The site on the CUB domain of mouse Suppressor of tumorigenicity 14 protein homolog posed a problem of mixed chemistry. Its loops set acidic side chains and exposed backbone beside valines, prolines and tyrosines, so a binder had to cover nonpolar surface without leaving buried polar groups unpaired.

Target sequence: CGGFLSDTQGTFSSPYYPGHYPPNINCTWNIKVPNNRNVKVRFKLFYLVDPNVPVGSCTKDYVEINGEKYCGERSQFVVSSNSSKITVHFHSDHSYTDTGFLAEY

Starting antibody Fv: VH: QVQLVQSGAELKKPGSSVKVSCKASGYPIAERTNNWVKQAPGQGLEWIGRIKASAGDTHYNQDFKDKATLTVDKSTNTAYMELSSLRSEDTAVYYCARWGDYSFYDWGQGTLVTVSS VL: DIQMTQSPSTLSASVGDRVTITCKASENVKKYLSWYQQKPGKAPKLLIYGASTLKTGVPSRFSGSGSGTDFTLTISSLQPDDFATYYCGQAYNYPFTFGQGTKVEVK

Backbone model:
């Protein structure tokens, strides 16, 4: 899972999407678009297992971009970069899993 | 498009039980977190609990732990809330709501449960 | 339990007015605060989540601000459709709780 993504646009997803992602994984996508563009990542679907409490700590399953963690059940959202490059990290713990995510850049 | 359609109004006697349904369309309810909320007549909102069937995750507000039971039927894409040992203070409108973005994102139309002797 | 206290309980306003409703949490809820609108006989409707993010389709005259314990919902120019009861709700820690509501009514 993961890889180097160098097209001007494309899609990527959690493993087995739209099935449940596996536990105990770490995936990394390195995205590079043409140098005259800023990269954006749009999460079209996003369903990761939440921590119990406090909500939003993202201690179980999460996506991390630029040091920020994203988890839980979310409506569509966009993460923007001020450069032509972005690194997306996905982590799942040993516990229950969910559908995961579908993203486009 | 997400839609939650709840079962119709219920008139019940004290001591009985009622099972309110919440049929989802536009998403697989067993794979998502669904919440239930109570609104007594003329009053505000009170969270009852949430269920995510695929994760075996059910969490109740302590005030409703002995009152409400949350279940999901995957085959009909329907969430249920059963209220037991009904009393007059259980008279309220009950809403199901889809969880998302740490909020109650989409709501059913509500089900009035009236408990009277 | 985290108590949510709204202010004011009732607000009389005219079309075109700027309306401000406040919500205070008894504990830090960070940004996990949402605003809901409810009209008589209808289900609540989510307006704002994450303290300040508008749900898609909500008019831009609605805005939210704050973090931690103090939050504000603002309607920049009240429209006839905006007369309703507004609730804040926190989803930071169990049990999830709501403010007592603010009724915005015709002056």
């Amino acid at each position: 899972c993961g890889g180097f993504l160098s097209d001007t646009q494309g899609t990527f997803s959690s493993p087995y999407y739209p099935g449940h992602y596996p536990p105990n994984i770490n995936c990394t996508w390195n995205i590079k678009v043409p140098n005259n563009r800023n990269v954006k990542v749009r999460f079209k679907l996003f369903y990761l297992v939440d921590p119990n409490v406090p909500v939003g700590s993202c201690t179980k399953d999460y996506v991390e971009i630029n040091g920020e963690k994203y988890c839980g059940e979310r409506s569509q959202f966009v993460v923007s970069s001020n450069s032509s490059k972005i690194t997306v990290h996905f982590h799942s713990d040993h516990s229950y899993t969910d559908t995961g995510f579908l993203a486009e850049y | 498009q997400v839609q939650l359609v709840q079962s119709g109004a219920e008139l019940k006697k004290p001591g009985s039980s009622v099972k309110v349904s919440c049929k989802a369309s536009g998403y697989p309810i067993a794979e998502r977190t669904n919440n239930w909320v109570k609104q007594a007549p003329g009053q505000g909102l009170e969270w009852i609990g949430r269920i995510k069937a695929s994760a075996g995750d059910t969490h109740y507000n302590q005030d409703f732990k002995d009152k409400a039971t949350l279940t999901v039927d995957k085959s009909t894409n329907t969430a249920y809330m059963e209220l037991s040992s009904l009393r007059s203070e259980d008279t309220a409108v009950y809403y199901c709501a889809r969880w998302g973005d740490y909020s109650f994102y989409d709501w059913g139309q509500g089900t009035l449960v009236t408990v009277s002797s | 339990d985290i108590q949510m206290t709204q202010s004011p309980s009732t607000l009389s306003a005219s079309v075109g007015d700027r309306v401000t409703i406040t919500c205070k949490a008894s504990e830090n809820v960070k940004k996990y605060l949402s605003w809901y609108q409810q009209k008589p006989g209808k289900a609540p409707k989510l307006l704002i989540y994450g303290a300040s993010t508008l749900k898609t389709g909500v008019p831009s005259r609605f805005s939210g601000s704050g973090s931690g314990t103090d939050f504000t919902l603002t309607i920049s120019s009240l429209q006839p459709d905006d007369f309703a009861t507004y609730y804040c709700g926190q989803a930071y820690n169990y049990p999830f709780t709501f403010g007592q509501g603010t009724k915005v009514e015709v002056k």

Residues were numbered sequentially along each chain, not by an antibody convention. Every structure and every effect on binding described here came from computation, and none was measured. The starting Fv served as the first running best.

## Mutant 1: heavy E31V and T33A

Both swaps fell in CDR-H1. Heavy E31 had hydrogen-bonded to target H20 while lying near the like charge of target D98, and heavy T33 had hydrogen-bonded to target E73 through both backbone and side chain. The pair was predicted to impair binding severely and was dropped.

The mutant could not be placed reliably on the target. Losing two polar side chains probably outweighed any relief of charge repulsion, though neither swap could be blamed alone.

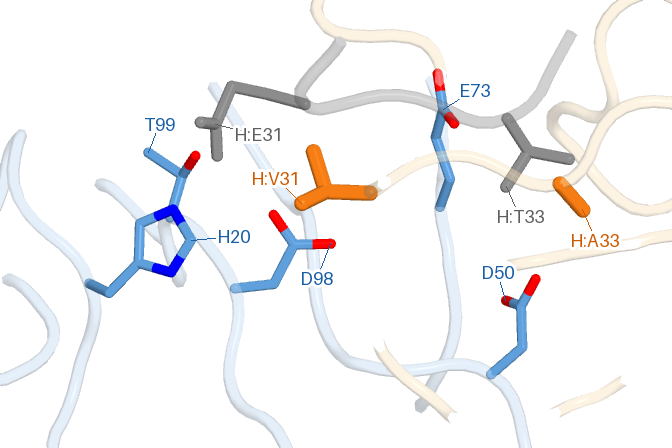
Heavy E31V and T33A near target H20, E73 and D98, with old side chains gray, new ones orange and target residues blue. Only one of the repeated predictions is pictured each time, with dashes for its possible hydrogen bonds; the text follows the consensus of the predictions, so the two can differ.

## Mutant 2: heavy R50L and Y102L

Heavy R50 in CDR-H2 had grazed target D50, and heavy Y102 in CDR-H3 had hydrogen-bonded to the backbone of target C71. The prediction was that this mutant, if tested, would come out far behind the running best.

No dependable arrangement of the complex emerged, and neither swap was kept. Leucine could offer neither a positive charge near the aspartate nor a side-chain hydrogen bond, and either loss might have mattered.

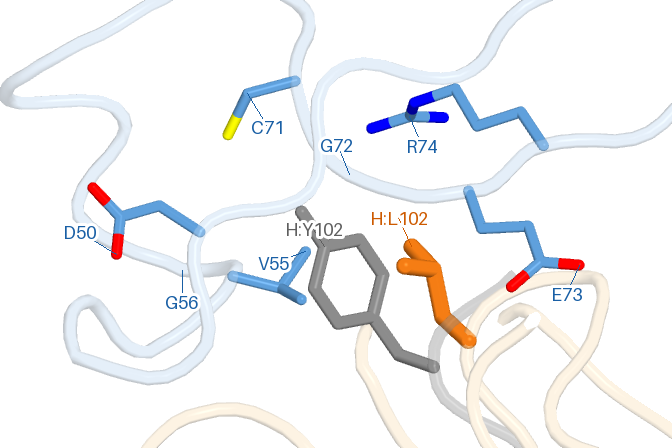
Heavy Y102L near target D50, V55 and C71.

## Mutant 3: light N93D

Light N93 in CDR-L3 had rested against target V53. With aspartate there, the modelled hold on the target was essentially unchanged.

The new side chain only brushed target V53 and P54. Its close resemblance to asparagine in size and shape may have explained the tolerance, and the charge brought no evident benefit. Asparagine stayed.

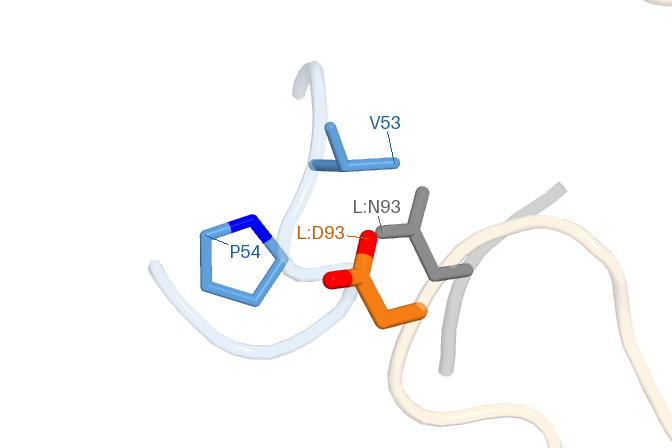
Light N93D beside target V53 and P54.

## Mutant 4: light Y32S

Light Y32 in CDR-L1 had lain against target V55. Given the swap to serine, the mutant was expected to roughly equal the running best in binding.

Serine scarcely reached the valine, which suggested that the ring's contact had contributed little overall. The swap was not adopted.

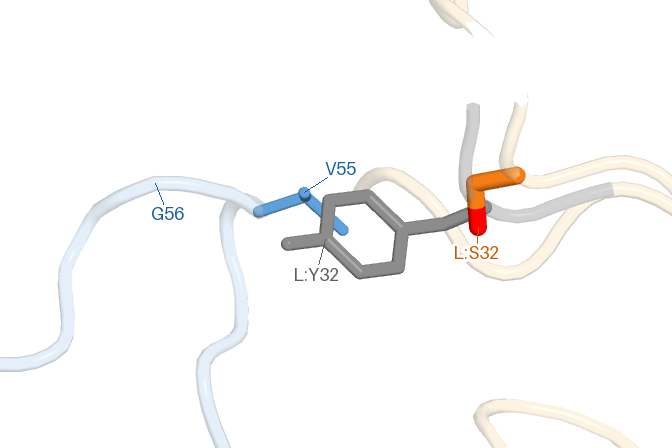
Light Y32S beside target V55 and G56.

## Mutant 5: heavy W99R

Heavy W99 in CDR-H3 had made only marginal contact with target E73. Arginine in its place greatly impaired predicted binding and was discarded.

Despite the nearby acid, the mutant gave no trustworthy bound structure. The old contact was too slight to explain this, although the indole may have supported the shape of the binder's own loop.

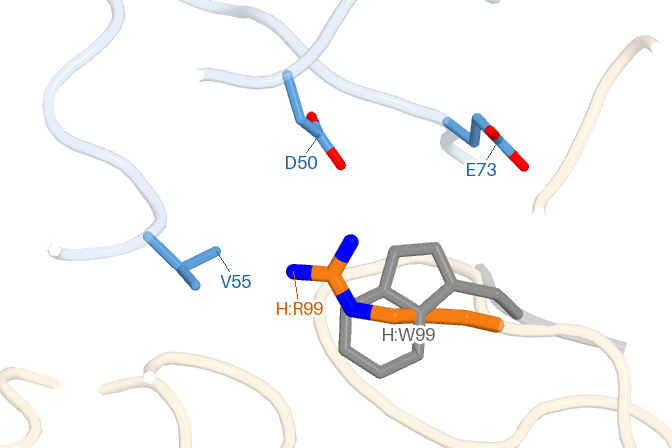
Heavy W99R laid onto the earlier design's pose, with target D50, V55 and E73.

## Mutant 6: heavy R50Y

Heavy R50, just within reach of target D50, was now changed alone. In a test, the tyrosine mutant would be expected to finish behind the running best.

Its placement on the target was uncertain, and arginine was retained. Both replacements tried here removed a positive charge near an acid, a plausible common cost, although the leucine had come with a second swap.

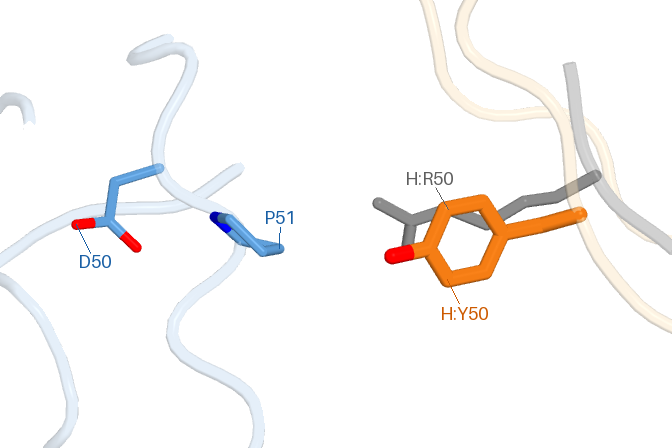
Heavy R50Y near target D50 and P51.

## Mutant 7: heavy A55L and Y102T

Heavy A55 in CDR-H2 had sat against target Y96, while heavy Y102 had bonded to the backbone of target C71. With these two swaps, the predicted hold tightened, and the mutant became the running best.

Heavy L55 reached target V49 as well as Y96, whereas heavy T102 made no consistent contact. Wider nonpolar coverage by leucine was the likelier source of the gain, but this mutant could not separate the two effects.

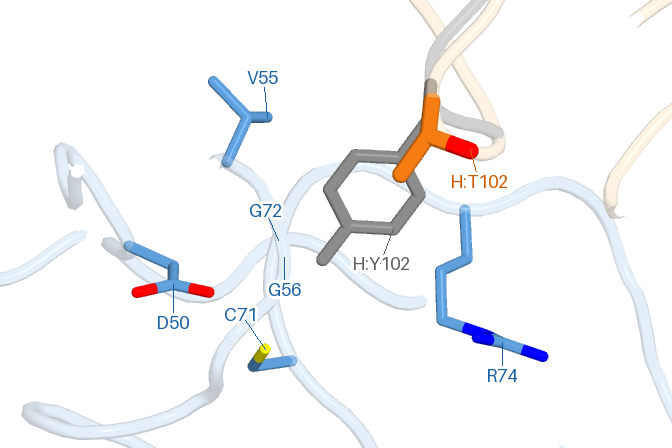
Heavy Y102T near target D50, V55 and C71.

## Mutant 8: light F96W

Light F96 in CDR-L3 had packed against target V55. Given tryptophan, binding was expected to fall far short of the running best.

No reliable complex was obtained. The larger ring may have crowded the valine or neighbouring binder residues, and phenylalanine was kept.

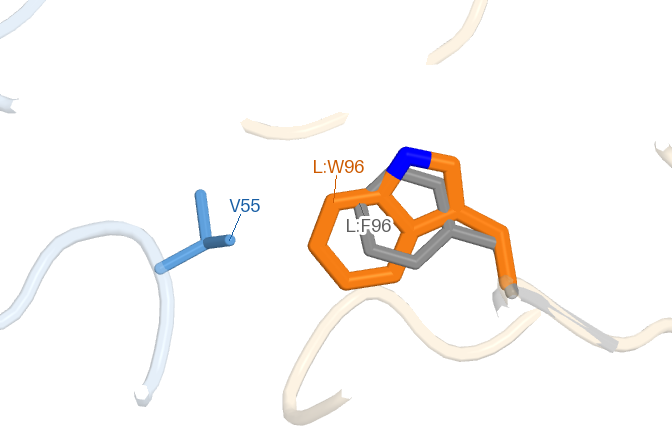
Light F96W laid onto the earlier design's pose, with target V55.

## Mutant 9: heavy K52D

Heavy K52 in CDR-H2 had formed salt bridges with target E73 and D98. The swap to aspartate was computed to weaken binding sharply and was set aside.

The bound arrangement was left unresolved. Reversing the charge presumably removed both bridges and placed a third carboxylate beside two others, turning attraction into repulsion.

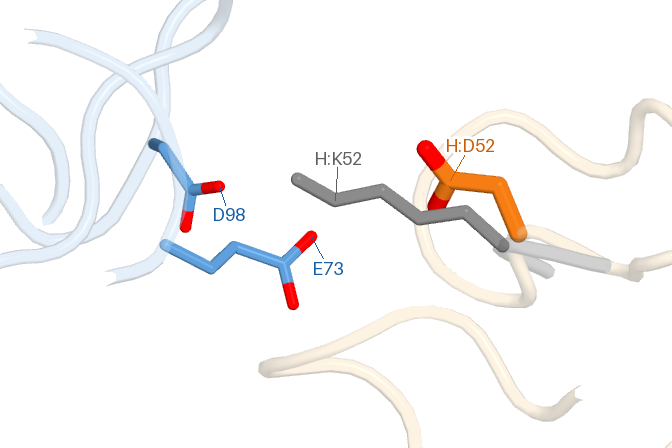
Heavy K52D laid onto the earlier design's pose, with target E73 and D98.

## Mutant 10: light N93Y

In the running best, light N93 had only skimmed target V53. If tested, tyrosine there was predicted to trail by a wide margin.

There was no credible model of the complex to inspect, and the faint original contact did not account for the loss. The ring may have been too bulky for this part of CDR-L3. The swap was dropped.

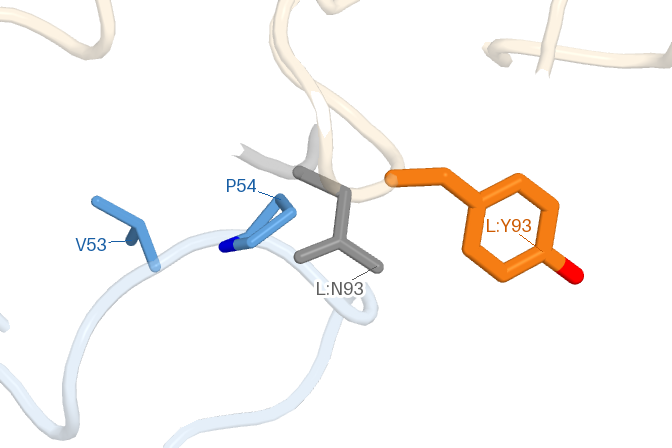
Light N93Y beside target V53 and P54.

## Mutant 11: light N93V

The same light N93, at the fringe of target V53, was changed to valine. With this swap, the modelled hold loosened greatly, and asparagine again remained.

This mutant also lacked a well-defined placement. Bulk alone could not explain the position, since valine was small. With aspartate tolerated and both tyrosine and valine disfavored, the loop perhaps needed a backbone turn or internal hydrogen bond suited to asparagine and aspartate.

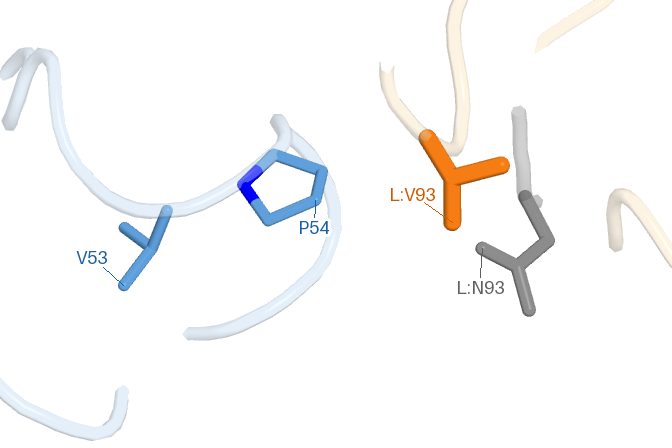
Light N93V beside target V53 and P54.

## Mutant 12: heavy R32Y

Heavy R32 in CDR-H1 had leaned on target Y47 and formed a salt bridge with target D98. Given tyrosine, the mutant was expected to bind far less well than the running best.

Its contacts could not be assigned with confidence. A ring might have replaced some packing but could not supply the charge, which probably mattered beside the aspartate. Arginine stayed.

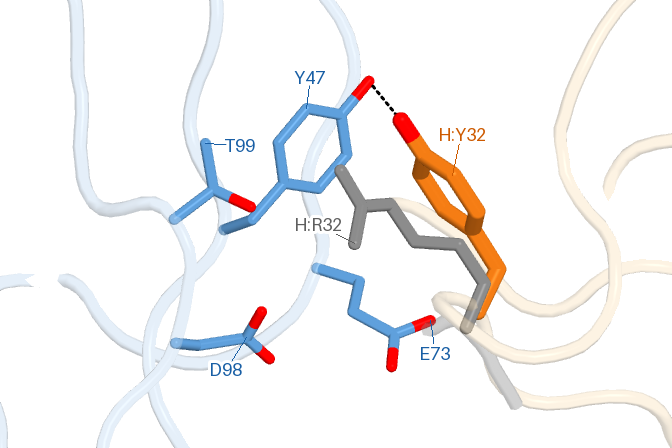
Heavy R32Y near target Y47, D98 and T99.

## Mutant 13: heavy G100L

Heavy G100 in CDR-H3 had hardly touched target E73. Leucine there was worth a look, because it improved predicted binding, and it joined the running best.

The new side chain lay against target E73, R74 and S75. Elsewhere, light Y92 gained contact with target V55, and heavy Y105 lost its packing against target S75. Leucine likely filled space that glycine had left empty, since even polar residues offer backbone and methylene groups to pack against.

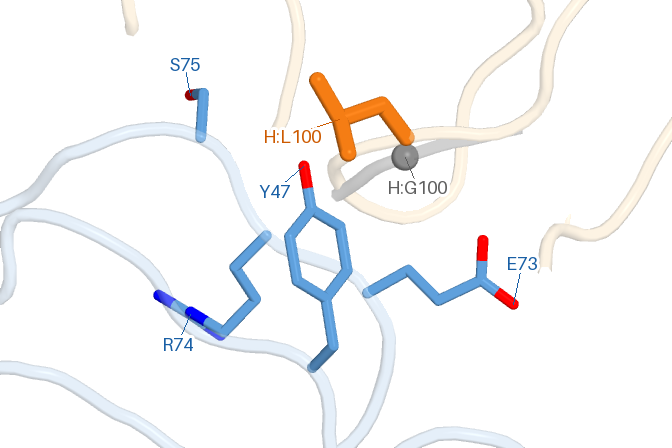
Heavy G100L near target E73, R74 and S75.

## Mutant 14: light Y94R

Light Y94 in CDR-L3 had rested on target V53. The computation suggested that arginine, if tested, would come out about level with the running best.

It preserved the valine contact and added a hydrogen bond to the backbone of target P51. The cost of desolvating and ordering a long charged side chain may have cancelled that gain. Tyrosine was retained.

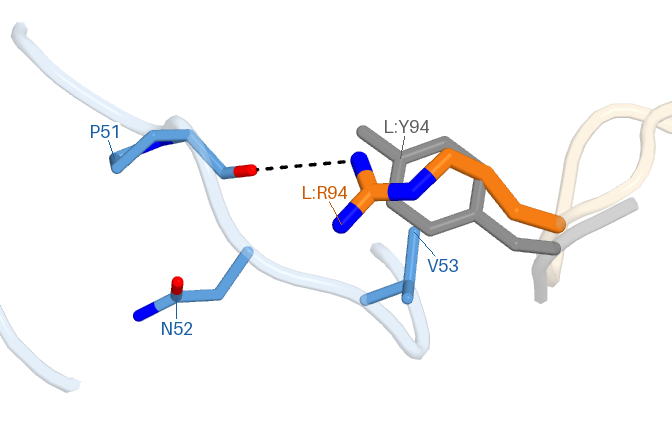
Light Y94R near target P51, N52 and V53.

## Mutant 15: heavy T102Y

Heavy T102 had by now settled against target V55, and this swap restored the original tyrosine. With it, the predicted hold tightened, giving a new running best.

Heavy Y102 kept the valine contact and hydrogen-bonded to target D50 and the backbone of target C71. Heavy R32 gained a hydrogen bond to target T99 and heavy W99 packed against target E73, while light Y92 lost its packing on target V55. Tyrosine's length probably carried its hydroxyl to partners that threonine could not reach. This suggested that mutant 7 had advanced despite its threonine, although the surrounding loop had since changed.

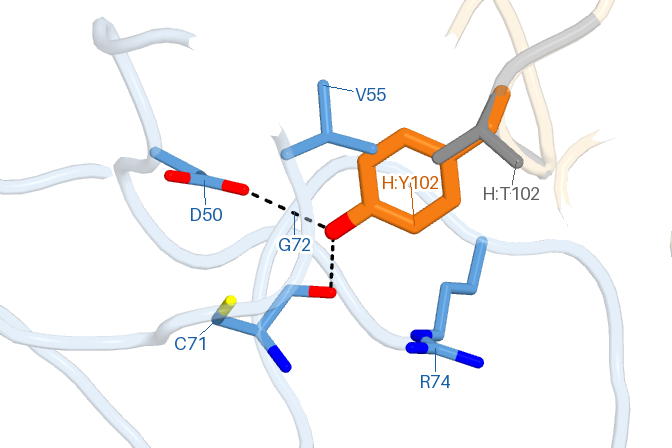
Heavy T102Y near target D50, V55 and C71.

## The resulting design

Mutant 15 was the best overall. It differed from the start only by heavy A55L and G100L, and it was predicted to bind far better, with a confidently modelled interface.

Final sequence: VH: QVQLVQSGAELKKPGSSVKVSCKASGYPIAERTNNWVKQAPGQGLEWIGRIKASLGDTHYNQDFKDKATLTVDKSTNTAYMELSSLRSEDTAVYYCARWLDYSFYDWGQGTLVTVSS VL: DIQMTQSPSTLSASVGDRVTITCKASENVKKYLSWYQQKPGKAPKLLIYGASTLKTGVPSRFSGSGSGTDFTLTISSLQPDDFATYYCGQAYNYPFTFGQGTKVEVK

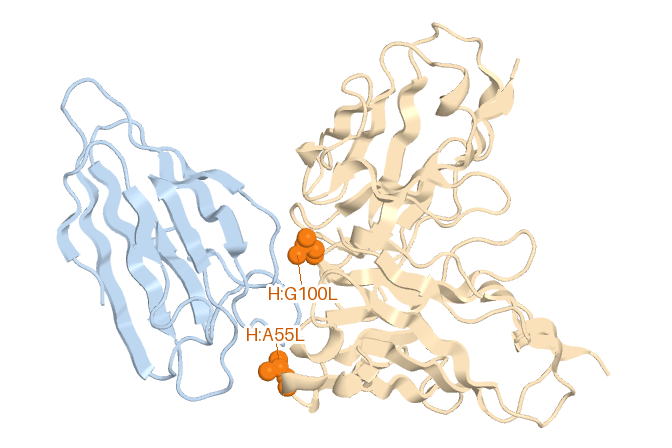
The whole final complex, with the target pale blue, the binder pale orange and the side chains from heavy A55L and G100L as orange spheres.

## What the target asked of a binder

The predictions favored positive side chains facing the target's acids: heavy K52 at E73 and D98, heavy R32 at D98, and probably heavy R50 near D50. They favored leucine at heavy 100 against target E73 to S75 and, less directly, leucine at heavy 55 over target V49 and Y96. At heavy 102 they preferred tyrosine, which combined packing with hydrogen bonds.

Heavy E31, T33 and D101 and light Y49 supplied further hydrogen bonds, as did the backbone of light Y92, though none was changed alone. Along target V53 to V55, the light chain tolerated serine at 32, aspartate at 93 and arginine at 94, without predicted gain.

The predictions argued against removing or reversing the heavy chain's positive charges at the interface, stripping the polar groups from heavy 31 and 33 together, replacing heavy W99 with arginine, enlarging light F96 to tryptophan, or putting tyrosine or valine at light 93. Slight contact with the target did not mean that a position was free to change.